Biochemist: A tryptophan on a helix stands out at this site, among nonpolar side chains and arginines. It belongs to an ABC transporter ATPase from Sphingobacteriaceae, and our binder is a nanobody.

The target sequence: MQRIWIYQASRELTDGEATRILAELEKFTSQWRAHGTPLAAKAEVRHRRFVILMVDDTVAPPSGCSIDKSVHLLKEIEQELGISLFDRLQVAYRDAGVIKAVPQQEFEQLIRVGKVTGDTVVFNNLVASYPELATHWEVPLRESWHARVFLAER

The starting nanobody: QVQLVESGGGSVQPGGSLRLSCVVSGYTDNIYLVGWFRQVPGKGLEWVSGIITESGSTYYADSVKGRFTISQDNAKNTVYLQMNSLKPEDTAMYYCAALDIDYYYQRLKEYWGKGTQVTVSS

Predicted structure:
């Protein structure tokens, strides 16, 4: 399985910031190991907001320690750029094609006033594999795990 | 493995109060949301209330707003539902549910308790 992790930046990155992050991540992934074995890993930055790490698990699976090392690097990036990458309370969505992200409390208010509906596209950053990015990353709110929080549906 | 145990159900007269507890055990650092659902026999599950554990944000169904209060005690891994001004239509089996999100392992899982009965009658 080509496992992925998607980390959402708290703001839109500049082109320079995205380039810098990608370079740091590519250096990291080239040296990334689990139990002494090199990981088959890649990095991407998409939409100047989403940092994506990928490991081909069929070559070598990541360990808890190897994942912790990637988290330490991401936390250093947070400090360098003054951004957050681990905020589970941010919800990214499309508004007329434009990607926006707001705190979950504000997202709830947008639903209450009708600016966000079950048809609004949200970003499911919990997709487990790289092929799923094409079909399961951007989904209508009603089809996402977010619906269990915001639409009061089972 | 995460387990949820409800308690605090019982019988009460209309206008009375009950406090339900949901104790969440196991490794719970990844619990994102804890919610309460209820079911009247022969009907589907109705969502009642929820709390996002990290932010403390609370949500209520319209039918219970102003009467029910959800809260948490982080030290005890317990979520409470304070139910005031109870009505006969609040009679149901109440279930606690938790949504577990693990970003490191990209897992999303639901856990359910076995339920606790609330009966509101003269």

How do they meet?

Structural biologist: That tryptophan, Trp145, and the target's Leu126 lie against CDR3, while CDR1 and CDR2 reach target Arg88 and Val149. Numbering is sequential along each chain, without an antibody scheme. All structures and effects on binding here are computed, not measured. Each mutant is compared with the reference, the best design so far.

Biochemist: What does p.Ile52His do in CDR2?

Structural biologist: It is predicted to weaken binding greatly. Isoleucine rests against target Gln104 and Val149, whereas the mutant cannot be placed reliably. A polar ring may fit that space poorly.

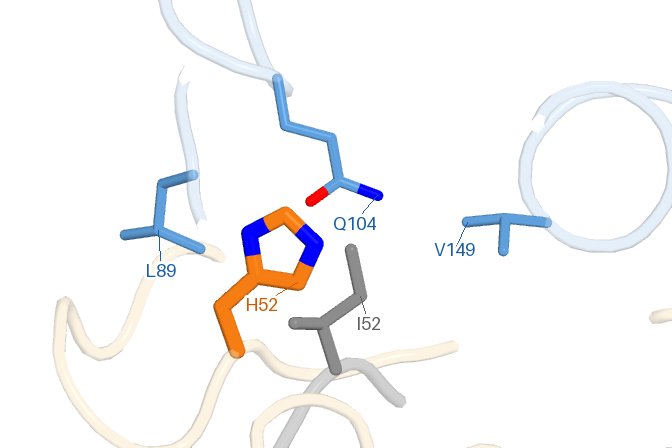
The p.Ile52His substitution, old side chain gray and new orange, with target Leu89, Gln104 and Val149 in blue. Throughout, dashed lines are the polar contacts of just the one model drawn; the text goes by what most predictions agree on, which may be fewer bonds.

Biochemist: And p.Tyr59Leu, also in CDR2?

Structural biologist: That is computed to be favorable, making it the reference. The position loses a hydrogen bond to target Gln104, stays against Glu108 and gains Val149. Nonpolar contact may be worth more here than that bond.

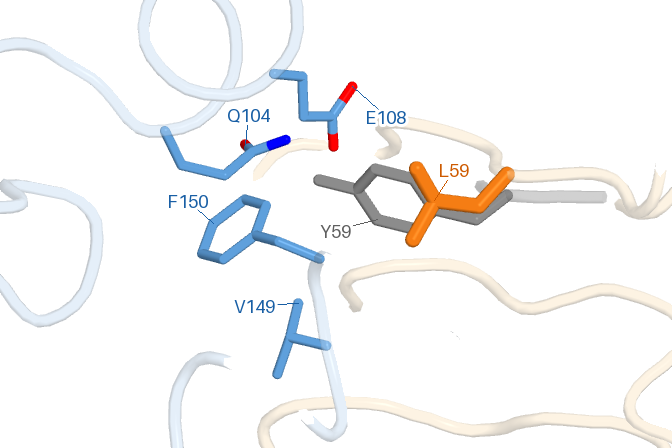
The p.Tyr59Leu substitution beside target Gln104, Glu108, Val149 and Phe150.

Biochemist: What about p.Leu59Trp with p.Tyr103Phe in CDR3?

Structural biologist: This mutant is expected to be a weaker binder. Tryptophan hydrogen-bonds to target Glu108 but loses Val149. Phenylalanine keeps target Arg88 and Leu126 and adds Trp145. Neither substitution can be blamed separately.

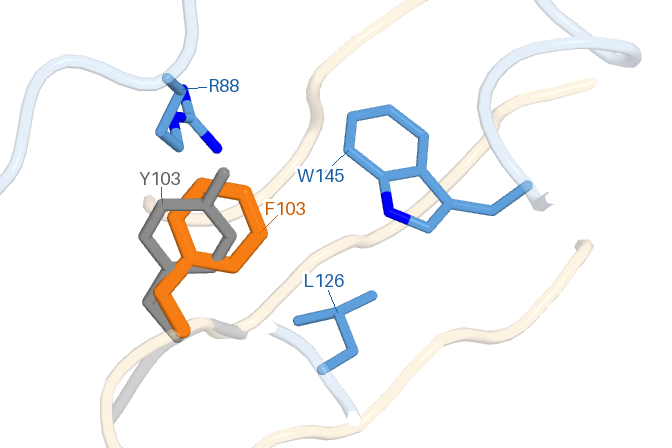
The p.Tyr103Phe substitution among target Arg88, Leu126 and Trp145.

Biochemist: Suppose p.Tyr103Phe comes with nearby p.Gln106Lys instead?

Structural biologist: The pair is predicted to strengthen binding, and both carry forward. Phenylalanine again adds target Trp145. Lysine retains target Trp5 and Leu126, reaches Val127 and Ala128, and hydrogen-bonds to the Asn125 backbone. Nanobody Tyr32 also gains a bond to target Arg88 as nanobody Ile101 loses one, so the credit cannot be apportioned.

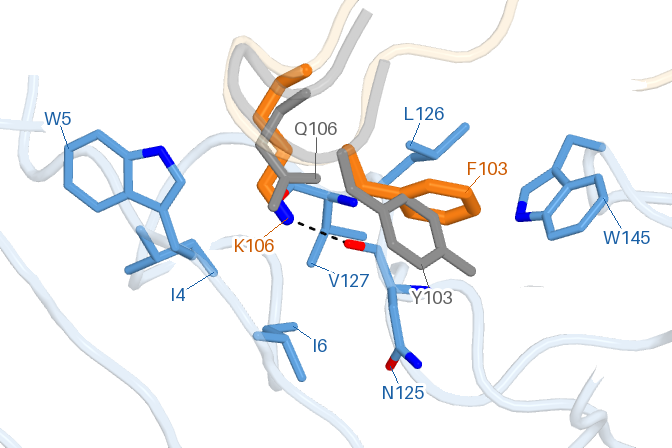
Both p.Gln106Lys and p.Tyr103Phe, with target Trp5, Asn125, Leu126, Val127 and Trp145.

Biochemist: Further along CDR3, how does p.Leu108Gln fare?

Structural biologist: It is predicted to destabilize the complex. Leucine nestles against target Leu126, Trp145 and Arg148. Glutamine offers only a hydrogen bond to Arg148, probably too little to repay the lost hydrophobic packing.

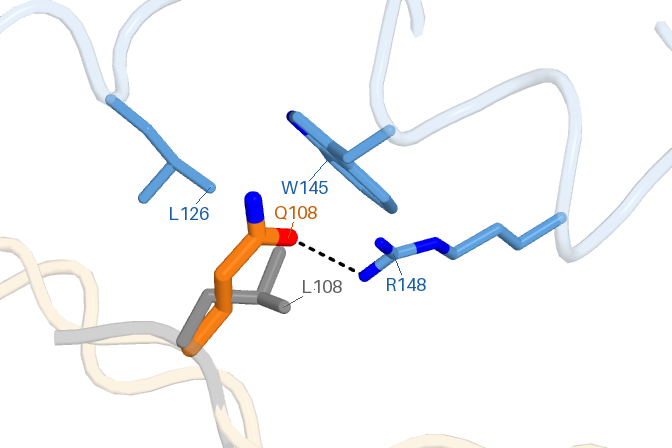
The p.Leu108Gln substitution with target Leu126, Trp145 and Arg148.

Biochemist: And p.Ser57Asn in CDR2 with p.Asp102Tyr in CDR3?

Structural biologist: Together they are computed to be highly unfavorable. Serine hydrogen-bonds to target Gln104 and Glu108 and contacts Gln105, while aspartate only grazes Leu126. Both replacements are bulkier, but without a dependable model the cause stays open.

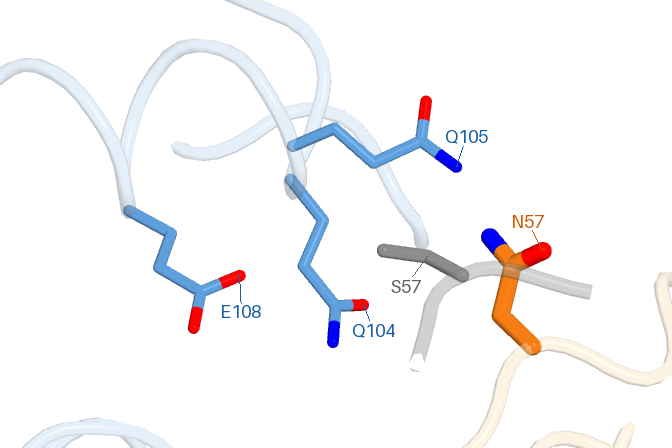
The p.Ser57Asn substitution near target Gln104, Gln105 and Glu108.

Biochemist: What happens with p.Ile52Gln plus p.Tyr105Leu in CDR3?

Structural biologist: A far weaker binder is expected, with no trustworthy bound arrangement. Tyrosine merely brushes target Arg3, so I suspect the loss of isoleucine against Gln104 and Val149, though this pair cannot prove it.

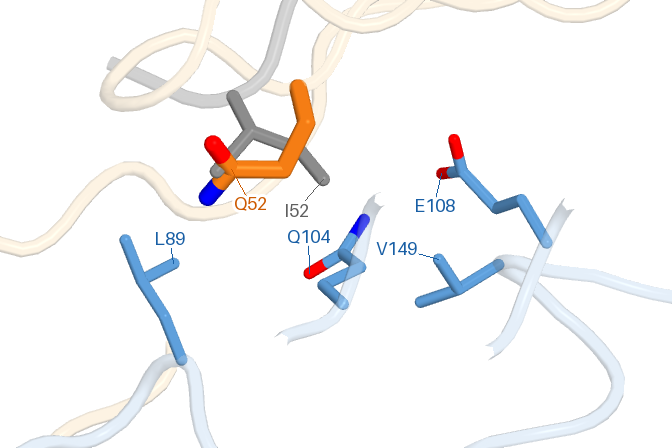
The p.Ile52Gln substitution with target Leu89, Gln104, Glu108 and Val149.

Biochemist: And p.Tyr105Phe alone?

Structural biologist: Predicted binding is essentially unchanged, so the reference stays. Phenylalanine still skims target Arg3, and Ile67 too, suggesting that the hydroxyl contributes little.

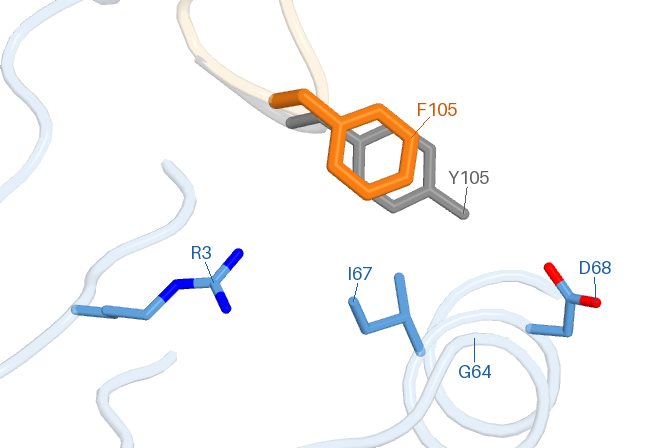
The p.Tyr105Phe substitution near target Arg3 and Ile67.

Biochemist: What about p.Glu110Trp, late in CDR3?

Structural biologist: It is predicted to weaken binding. Glutamate forms a salt bridge with target Arg148, which the uncharged tryptophan hardly reaches. Losing that pairing is the likely cost, although nanobody Phe37 and Leu99 also lose contacts.

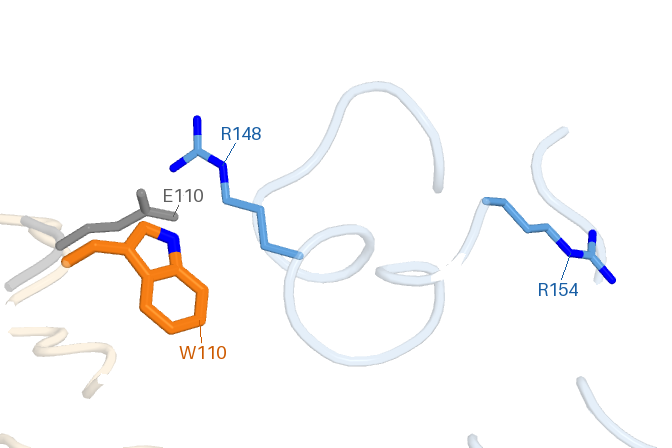
The p.Glu110Trp substitution beside target Arg148 and Arg154.

Biochemist: In CDR1, what does p.Leu33Tyr do?

Structural biologist: It is predicted to stabilize the complex and joins the reference. Leucine scarcely reaches target Arg148 and Val149, whereas tyrosine settles against Val149. The larger ring plausibly fills a gap.

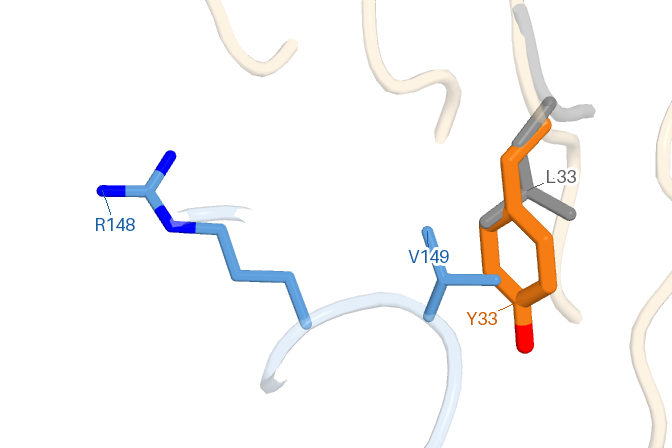
The p.Leu33Tyr substitution with target Arg148 and Val149.

Biochemist: How about p.Ser57Ala with p.Tyr104His in CDR3?

Structural biologist: This mutant is expected to be a stronger binder and becomes the reference. Alanine gives up a hydrogen bond to target Gln104 and rests on Gln105. Histidine keeps the backbone bond to target Trp5, trades Val71 for packing against Trp5 and Ile67, and hydrogen-bonds to Tyr7. Nanobody Tyr32 and Lys106 also adjust their bonding, and either substitution could account for the gain.

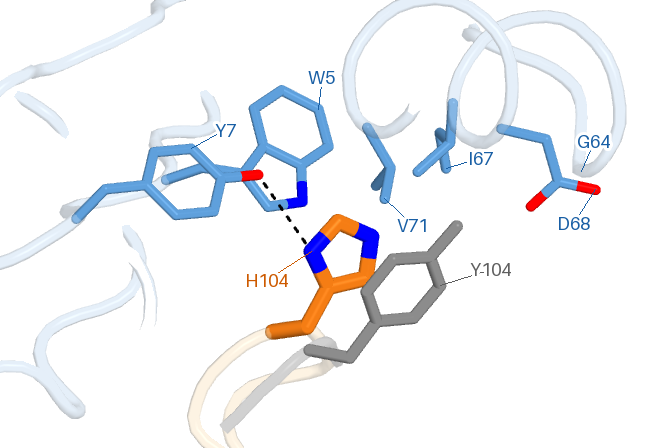
The p.Tyr104His substitution among target Trp5, Tyr7, Ile67 and Val71.

Biochemist: And reversing a charge with p.Lys106Asp?

Structural biologist: That is predicted to destabilize the complex severely. Lysine bonds to the backbone of target Asn125 and Val127 and lies along that loop; aspartate keeps only Ala128. It is shorter and cannot donate hydrogen bonds to carbonyls, which probably explains the loss.

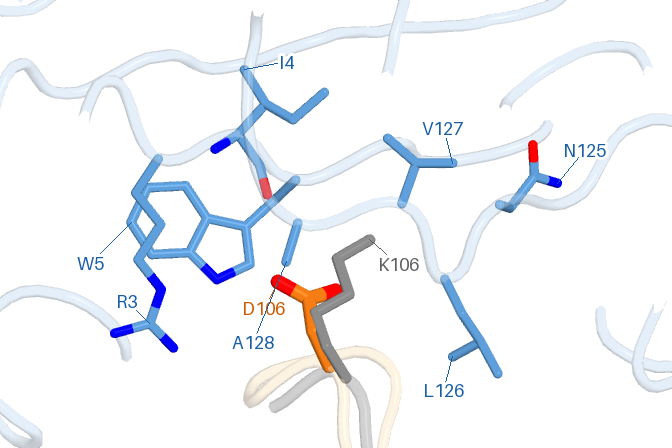
The p.Lys106Asp substitution beside target Asn125, Leu126, Val127 and Ala128.

Biochemist: What of p.Ile52Leu with p.Ile101Thr in CDR3?

Structural biologist: Binding is predicted to weaken sharply, and no convincing complex emerges. Nanobody Ile52 contacts target Gln104, Val149 and Phe150, while nanobody Ile101 covers target Leu126 and Trp145. Altered branching, added polarity or both could spoil the fit.

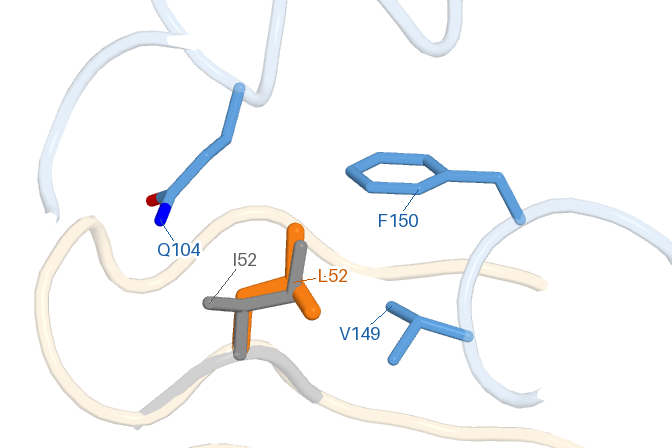
The p.Ile52Leu substitution laid onto the earlier design's pose, with target Gln104, Val149 and Phe150.

Biochemist: And p.Asp102Phe with p.Tyr105Glu?

Structural biologist: The combination is computed to be unfavorable. Before and after, these positions only graze target Leu126 and Arg3, respectively, so their contacts don't explain it. Elsewhere, nanobody Ser55 loses its bond to target Gln104, while CDR1 gains contact with target Arg88.

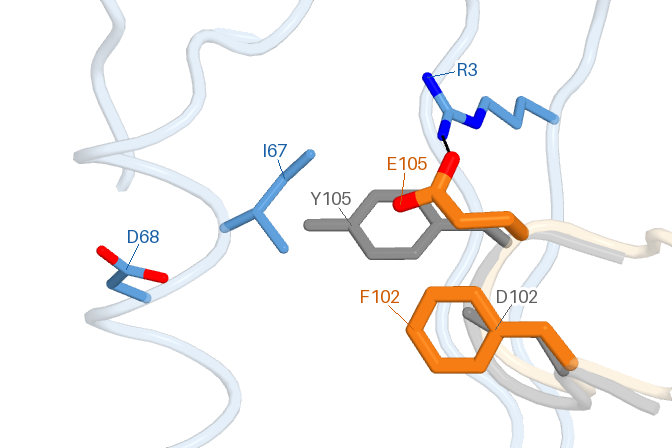
Both p.Tyr105Glu and p.Asp102Phe, with target Arg3, Ile67 and Asp68.

Biochemist: Back in CDR2, what about p.Glu54Leu?

Structural biologist: A weaker binder is expected, although leucine keeps target Leu89 and adds Arg88. Glutamate forms a salt bridge with that arginine in the starting model, so its charge may still help at longer range.

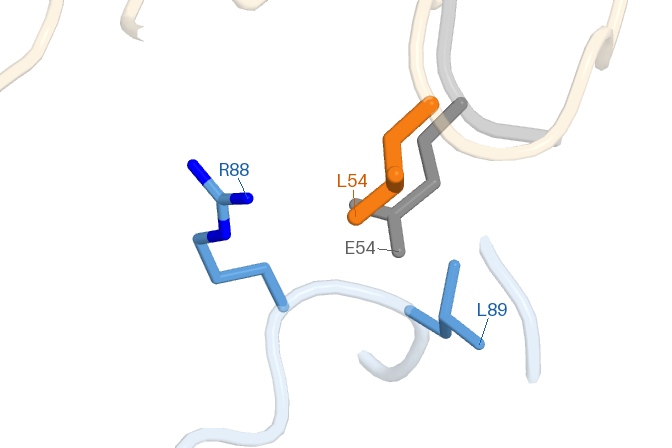
The p.Glu54Leu substitution beside target Arg88 and Leu89.

Biochemist: What if p.Leu59Trp accompanies p.His104Phe?

Structural biologist: They are predicted to strengthen binding, and both are kept. Tryptophan retains target Glu108 and Phe150 and adds Val149, while nanobody Ile52 loses the latter two. Phenylalanine gives up the hydrogen bonds to target Trp5 and Tyr7 but lies against Trp5, Ile67 and now Val71. Broader nonpolar contact may compensate. Since p.Leu59Trp also appears in an unfavorable pair, its own effect is unresolved.

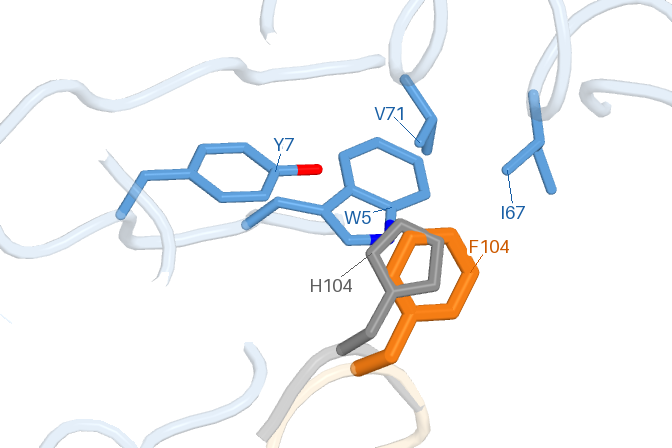
The p.His104Phe substitution among target Trp5, Tyr7, Ile67 and Val71.

Biochemist: And p.Leu99Val in CDR3?

Structural biologist: It is computed to be strongly unfavorable. Leucine leans on target Arg148, while the shorter valine only skims Arg148, Val149 and Arg154. Reach seems important, though other contacts shift too, including nanobody Tyr32 moving its hydrogen bond from target Gln104 to Arg88.

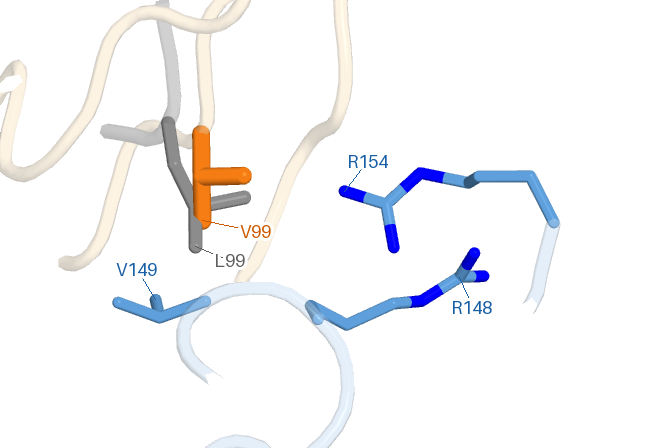
The p.Leu99Val substitution near target Arg148, Val149 and Arg154.

Biochemist: Which design comes out best?

Structural biologist: The one carrying p.Leu33Tyr, p.Ser57Ala, p.Tyr59Trp, p.Tyr103Phe, p.Tyr104Phe and p.Gln106Lys. It is expected to be a far stronger binder than the start, and its interface is modelled with confidence.

Its sequence: QVQLVESGGGSVQPGGSLRLSCVVSGYTDNIYYVGWFRQVPGKGLEWVSGIITESGATWYADSVKGRFTISQDNAKNTVYLQMNSLKPEDTAMYYCAALDIDFFYKRLKEYWGKGTQVTVSS

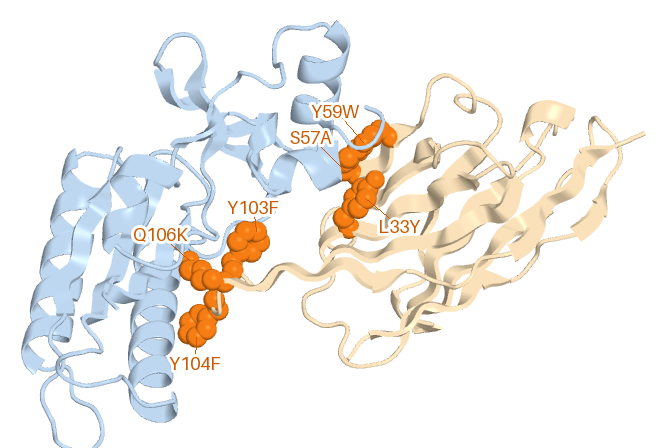
The whole final complex, target pale blue and nanobody pale orange, with side chains that differ from the start as orange spheres.

Biochemist: So what does this target want from a binder?

Structural biologist: The predictions favor nonpolar cover for target Leu126 and Trp145, supplied by nanobody Ile101, Phe103 and Leu108. They favor Tyr33 against target Val149, Leu99 reaching target Arg148, and Lys106 donating a hydrogen bond to the target's loop backbone. The nanobody's small Ala57 and aromatic Trp59, Phe103 and Phe104 are supported only through paired substitutions.

They also favor keeping nanobody Ile52 and the acidic Glu54 and Glu110, the last two near target arginines. The changes to avoid, on these predictions, are polar replacements at 52 or 108, a shorter side chain at 99, a short acid at 106, and hydrophobic replacements for those glutamates.